# An antibody Fv against the Doc toxin

The target was Doc toxin (death on curing protein) from Marinobacter.

Target sequence: MKPWKVILTDAALTDLDAILETTLEEFGTLQLKRYTEQIERAIRELEEAGNLAPLLKQRPDIRPGIATYPLAREGKASPHQFYLKMENDAHNQSIIILRVLHQRMDPEAHL

Starting Fv: VH: QVQLVQSGAEVKKPGASVKVSCKASGYTFTFYLIHWVRQAPGQGLEWMGYILPGSGRTKYNEKFKGKATMTSDTSASTAYMELSSLRSDDTAVYYCARDREHVDGFAYWGQGTTVTVSS VL: DIVMTQSPSTLSASVGDRVTITCKASQSVGIYLAWYQQKPGKAPKLLISDASRLLSGVPSRFSGSGSGTEFTLTISSLQPDDFATYFCQQDGSDTHTFGQGTKLEIK

Predicted complex (target, then binder):
Amino acid sequence: MKPWKVILTDAALTDLDAILETTLEEFGTLQLKRYTEQIERAIRELEEAGNLAPLLKQRPDIRPGIATYPLAREGKASPHQFYLKMENDAHNQSIIILRVLHQRMDPEAHL
Amino acid sequence: QVQLVQSGAEVKKPGASVKVSCKASGYTFTFYLIHWVRQAPGQGLEWMGYILPGSGRTKYNEKFKGKATMTSDTSASTAYMELSSLRSDDTAVYYCARDREHVDGFAYWGQGTTVTVSS
Amino acid sequence: DIVMTQSPSTLSASVGDRVTITCKASQSVGIYLAWYQQKPGKAPKLLISDASRLLSGVPSRFSGSGSGTEFTLTISSLQPDDFATYFCQQDGSDTHTFGQGTKLEIK
Repeated sequence: MKPWKVILTDAALTDLDAILETTLEEFGTLQLKRYTEQIERAIRELEEAGNLAPLLKQRPDIRPGIATYPLAREGKASPHQFYLKMENDAHNQSIIILRVLHQRMDPEAHL
Repeated sequence: QVQLVQSGAEVKKPGASVKVSCKASGYTFTFYLIHWVRQAPGQGLEWMGYILPGSGRTKYNEKFKGKATMTSDTSASTAYMELSSLRSDDTAVYYCARDREHVDGFAYWGQGTTVTVSS
Repeated sequence: DIVMTQSPSTLSASVGDRVTITCKASQSVGIYLAWYQQKPGKAPKLLISDASRLLSGVPSRFSGSGSGTEFTLTISSLQPDDFATYFCQQDGSDTHTFGQGTKLEIK
């Protein structure tokens, strides 16, 4: 199976920078390592499984073509999730992570 | 693969400053802390502090506050450490290092930068 | 800050010996203790994480144990390549302090 290319937009990278800074400031270096692991795990899952990634949810209620992918896993809480779109044609399989937002934020106000 | 490549050796006079660079590759630069570690001749390792490159957030060992300034350039995947008001006892090898994934310890080290301060 | 104290500071031993290096923390660091080997002119090399987790590629004659405030590094049968300086490091706090080092010399 050909891996999907996962691309983070500048906005998504800025979101992650803020999340990691807050994690470091409030919880320290051990929690930073754990949260970085969750982020990288989610990216790897999307790379390996693409549109078949098991936690992927289509969210046409937000906007057509938008999906979400949570960072939380069993035993590892996280209030953030990826907001993404997929491009799947005969030559390209890519996932564009548009934002990384807290579950309590209004996604329409930030997309 | 993860790599940290540091700038070359420096010889400085007392009162000068020096800026050591640490160029990272093989991983997402903004996801991991870069630590700086000092080793004076014949001495042990001293943790100087860290930087989180994306935000620029730092923490310094109190011993090095006012002496060291850590910065980063995310577009160049490069961390920097500047030492000011150099004295002869700042003569040391300075390392950058990255945290290991998932567990404790620094698995990835730069090759070290020798800074010599002499009159 | 958590002070890490190693003993002994210098250890003389022969090839084939079993050697033990001790690291003591001024307060508990849980299991978050790493061990490094350093040879002259080289960067430190991480051997052990989480007190006892041996890194891939590190010979099985190296082992670590302990938790809380007391930790040991053991080399079960010393080889010529093992003569070096060894450091412990606590990673259980935001200050990441090192022990002062133990120089392992050939007898």

All structures and outcomes described here were predicted by computation, not measured by experiment.

## The heavy-chain loops

The first mutant carried H:F31S in CDR-H1. (Numbering is sequential along each chain; H: and L: mark the heavy and light chains, and target residues have no prefix.) H:Phe31 lay against Leu16, Thr36, Ile39, Glu40 and Ile43, and its backbone hydrogen-bonded to Thr36. The mutant complex was predicted to be far looser than the starting one. No reliable pose emerged, but serine was probably too small and polar to cover this largely hydrophobic patch.

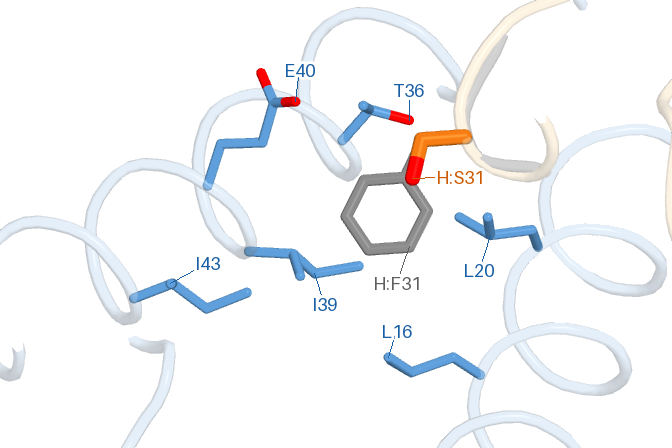
H:F31S laid onto the earlier pose, with the old side chain gray, the new one orange, and target residues including Leu16, Ile39 and Ile43 blue. Only one of the repeated predictions is pictured each time, with dashes for its possible hydrogen bonds; only those that persist from model to model count as bonds in the text.

H:V103Q changed a CDR-H3 valine that only grazed Lys33. The prediction was a loss in affinity. The mutant could not be placed with confidence, and so marginal a contact did not explain the loss.

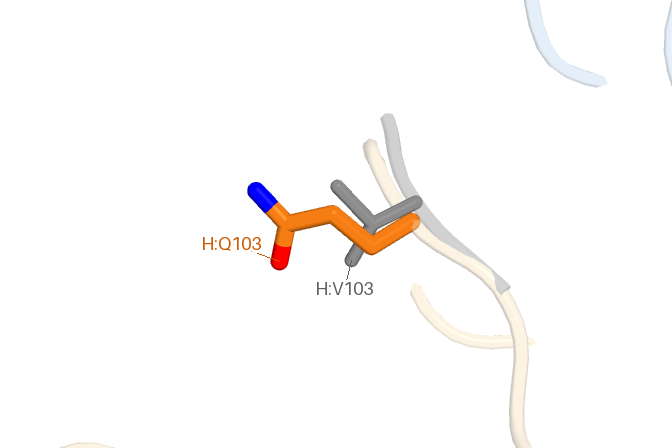
H:V103Q, with no target residue near enough to be drawn.

H:L52M replaced a CDR-H2 leucine resting on Leu20 and Leu24. Modelling placed it far below the starting design. Its pose was uncertain, but since methionine is also hydrophobic, leucine's compact, branched shape may have been what mattered.

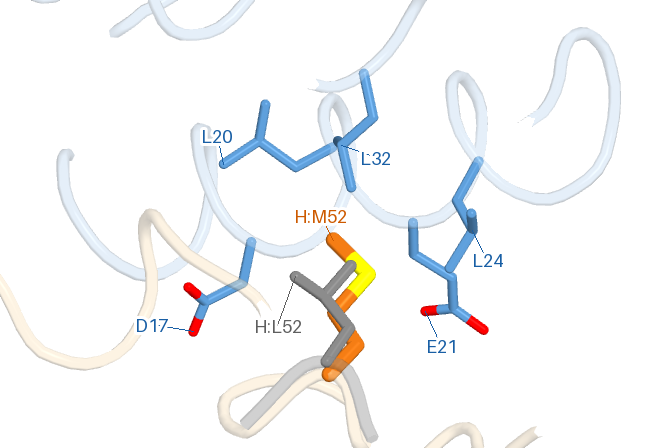
H:L52M beside Leu20, Glu21 and Leu24.

H:F31L put an aliphatic side chain where the ring had met Leu16, Ile39 and Ile43. It was expected to lower binding, though less severely than serine. No dependable structure resulted; leucine plausibly supplied only part of the ring's hydrophobic surface.

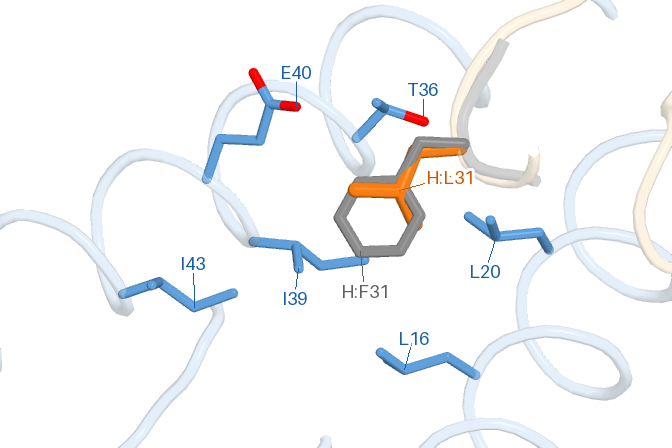
H:F31L beside Leu16, Ile39 and Ile43.

H:L33P altered a CDR-H1 leucine that touched Thr29 and Leu32. Its computed effect on binding was strongly detrimental, and the binding geometry was unresolved. Proline has a shorter reach and lacks a backbone amide hydrogen, so it may have disturbed both packing and local conformation.

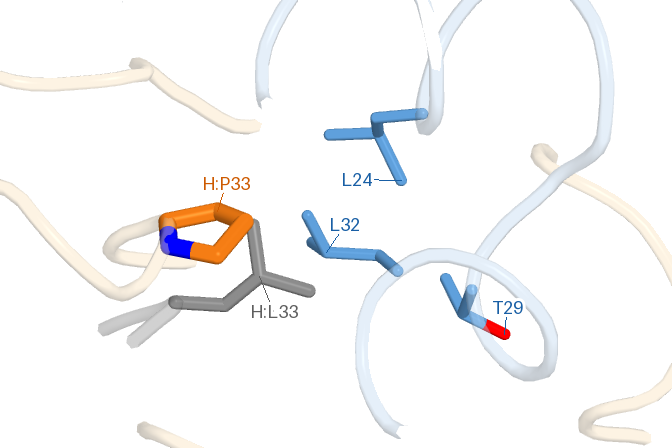
H:L33P beside Leu24, Thr29 and Leu32.

H:F31Y added a hydroxyl to the ring facing Leu16, Ile39 and Ile43. The complex was predicted to be much looser than with the starting Fv, still the best design so far. Without a trustworthy pose, one inference was that the patch could not accommodate a polar tip. This fitted all the edits here, as nonpolar leucine cost less than serine or tyrosine.

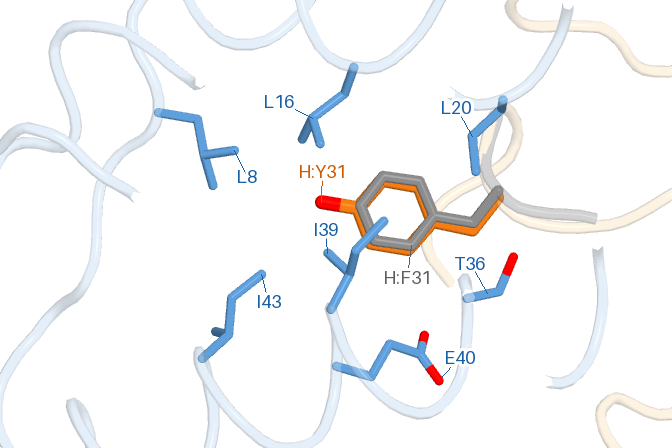
H:F31Y laid onto the earlier pose, near Leu8, Leu16, Ile39 and Ile43.

## CDR-H3 at Lys33 and CDR-H2 around Glu21

H:D104H exchanged a CDR-H3 aspartate that scarcely reached Lys33. The calculation pointed to a gain in affinity, and this mutant became the best design so far. H:His104 packed against Lys33, probably offering the long lysine side chain a broader surface. The gain came even though H:Glu101 now sat near the like-charged Glu40.

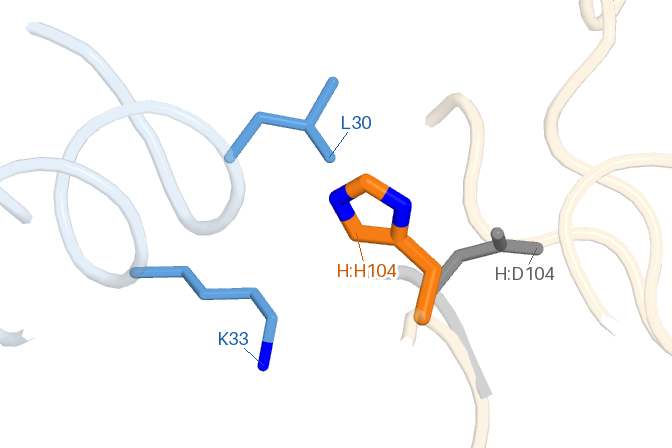
H:D104H beside Leu30 and Lys33.

On that background, H:L52N replaced the leucine now contacting Leu20, Glu21 and Leu24. Its predicted binding fell far below that of the best design so far, and no convincing pose was found. A polar amide presumably suited the target's leucines poorly. Together with methionine, it suggested a need for both shape and hydrophobicity.

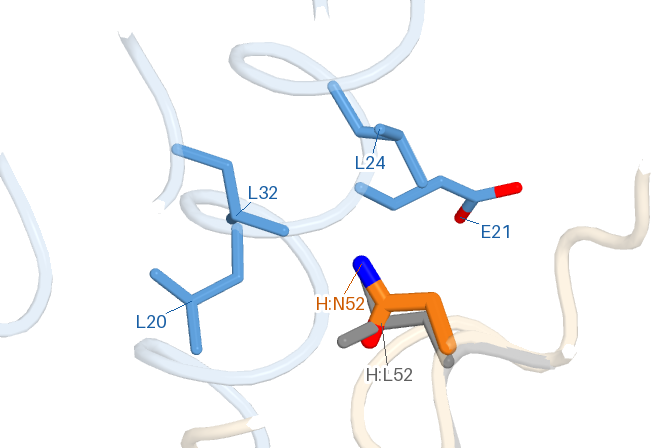
H:L52N laid onto the earlier pose, near Leu20, Glu21, Leu24 and Leu32.

H:D99Y changed a CDR-H3 aspartate that formed a salt bridge with Lys33. Introducing tyrosine was expected to lower binding sharply. The new contacts could not be established, but loss of the charge pair, perhaps compounded by the ring's bulk, was a likely cause.

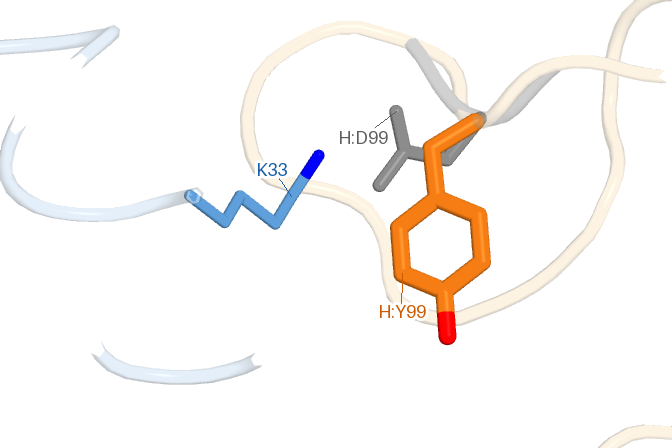
H:D99Y laid onto the earlier pose, near Lys33.

H:R57H changed a CDR-H2 arginine that lay against Glu21 and Glu25 and formed a salt bridge with the latter. The modelled effect on binding was favorable, and the edit was carried forward with H:D104H. H:His57 still touched both glutamates, hydrogen-bonded to Glu25 and also met Leu24. The compact ring's fit apparently outweighed the salt bridge.

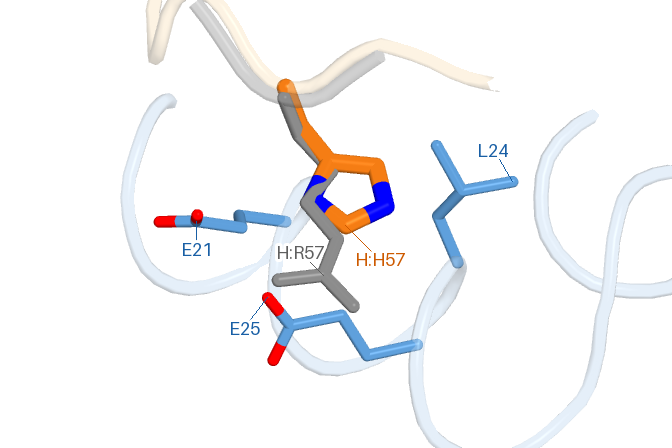
H:R57H beside Glu21, Leu24 and Glu25.

H:S55H enlarged a nearby serine that rested on Glu21. The complex was predicted to be far looser than with the best design so far. Yet H:His55 touched Asp17, Ala18 and Glu21, hydrogen-bonding to the last. H:Thr30 also gained packing and a hydrogen bond with Asp17, and H:Phe31 reached Leu20. These added contacts did not explain the result, although crowding or burial of polar groups may have contributed.

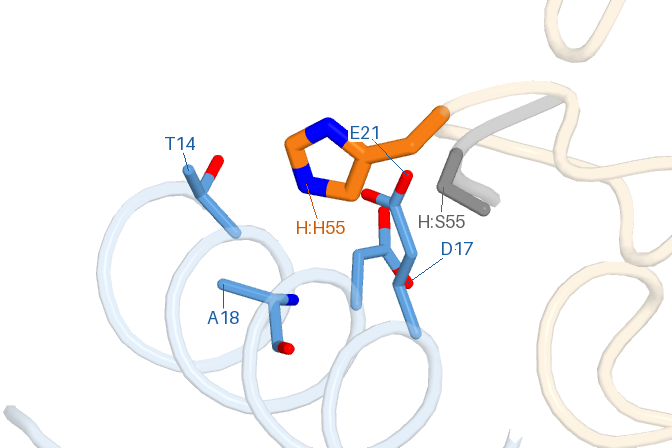
H:S55H beside Thr14, Asp17, Ala18 and Glu21.

## CDR-L3 and the heavy-chain contacts at Glu37 and Glu21

L:D91V replaced a CDR-L3 aspartate that had paired with Lys33 in the starting design but now merely brushed Leu30. The prediction was a large gain in affinity, and the edit was kept. L:Val91 likewise only brushed Leu30, while H:His104 lost a contact with that residue, so the contacts offered no clear explanation. Removing a charge that no longer had a partner may have made it easier to shed water on binding.

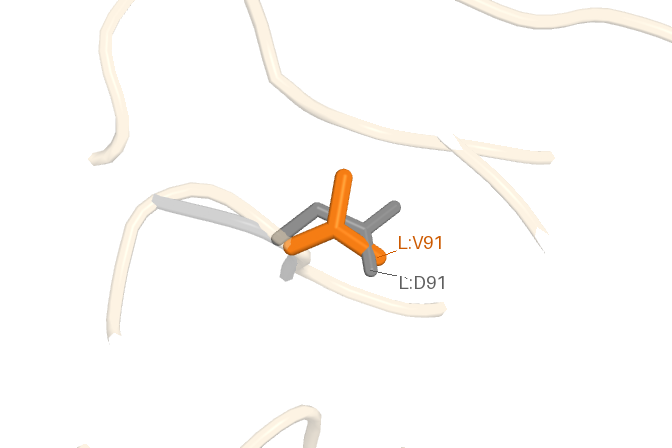
L:D91V, with no target residue near enough to be drawn.

H:H102G removed a CDR-H3 side chain that leaned on Glu37, at a position whose backbone hydrogen-bonded to the same residue. Modelling placed it about level with the best design so far, and it was not adopted. H:Gly102 gave up the packing but retained the hydrogen bond, suggesting that the ring contributed little.

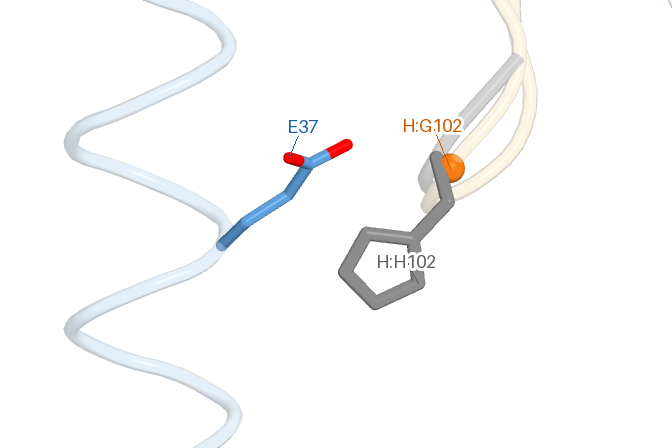
H:H102G beside Glu37.

H:S55T added a methyl group to the serine next to Glu21. It was expected to leave binding essentially unchanged, and serine stayed. H:Thr55 touched Asp17 and Glu21 and hydrogen-bonded to the glutamate. The position seemed to tolerate a small increase in size, though not one as great as histidine.

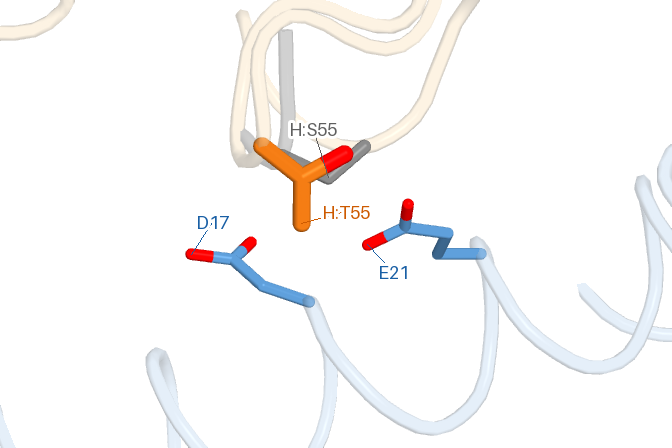
H:S55T beside Asp17 and Glu21.

L:D94L replaced a CDR-L3 aspartate that sat against Gly28 and Thr29, hydrogen-bonding to both the backbone and side chain of Thr29. Its computed effect on binding was strongly detrimental. L:Leu94 touched only Gly28. Elsewhere, H:His104 regained Leu30, but H:Glu101 lost its contact with Glu37 and its salt bridge with Arg44. The likeliest cause was that leucine's side chain could not hydrogen-bond to Thr29.

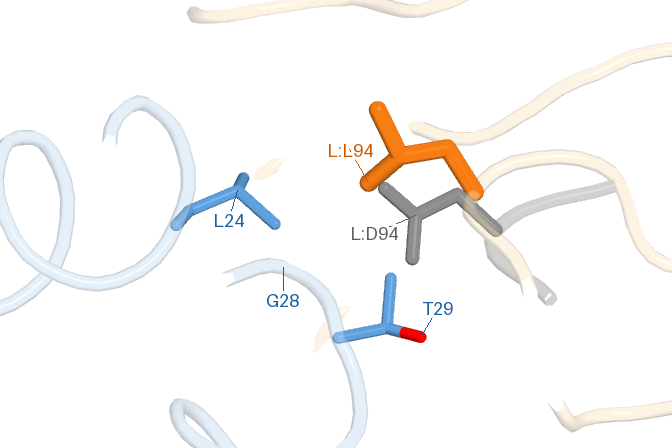
L:D94L beside Leu24, Gly28 and Thr29.

## The whole interface

The best design overall combined H:D104H, H:R57H and L:D91V. It was predicted to bind far better than the starting Fv, with a confidently modelled interface.

Final Fv: VH: QVQLVQSGAEVKKPGASVKVSCKASGYTFTFYLIHWVRQAPGQGLEWMGYILPGSGHTKYNEKFKGKATMTSDTSASTAYMELSSLRSDDTAVYYCARDREHVHGFAYWGQGTTVTVSS VL: DIVMTQSPSTLSASVGDRVTITCKASQSVGIYLAWYQQKPGKAPKLLISDASRLLSGVPSRFSGSGSGTEFTLTISSLQPDDFATYFCQQVGSDTHTFGQGTKLEIK

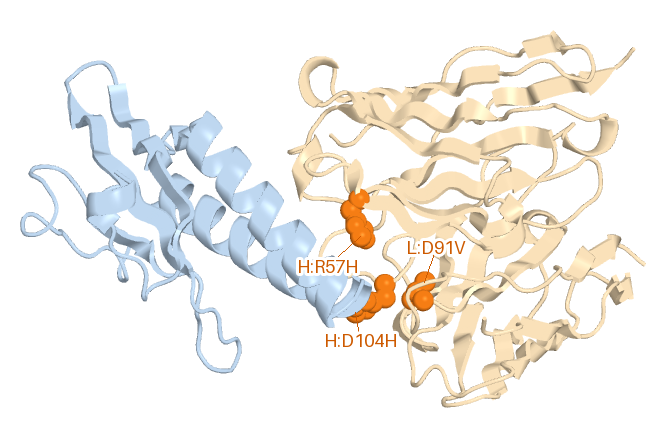
The final complex, with the target pale blue, the binder pale orange and the side chains that differ from the start as orange spheres.

The predictions favored closely fitting nonpolar side chains against the target's helices: H:Phe31 on Leu16, Ile39 and Ile43, H:Leu52 on Leu20 and Leu24, and H:Leu33 on Thr29 and Leu32. Among polar contacts, they favored H:Asp99 paired with Lys33 and L:Asp94 hydrogen-bonded to Thr29. Histidine was preferred to arginine at H:57 and to aspartate at H:104, and valine to aspartate at L:91 and to glutamine at H:103. Position H:55 suited a small residue, while the side chain at H:102 appeared dispensable. H:Tyr32, H:Tyr50, L:Tyr32 and L:His96 also met the target but were never varied.

The changes to avoid, by these predictions, were polar groups or altered shapes at H:31 and H:52, proline at H:33, bulk at H:55, and loss of the aspartates engaging Lys33 and Thr29. Additional contacts alone were no guarantee of tighter predicted binding.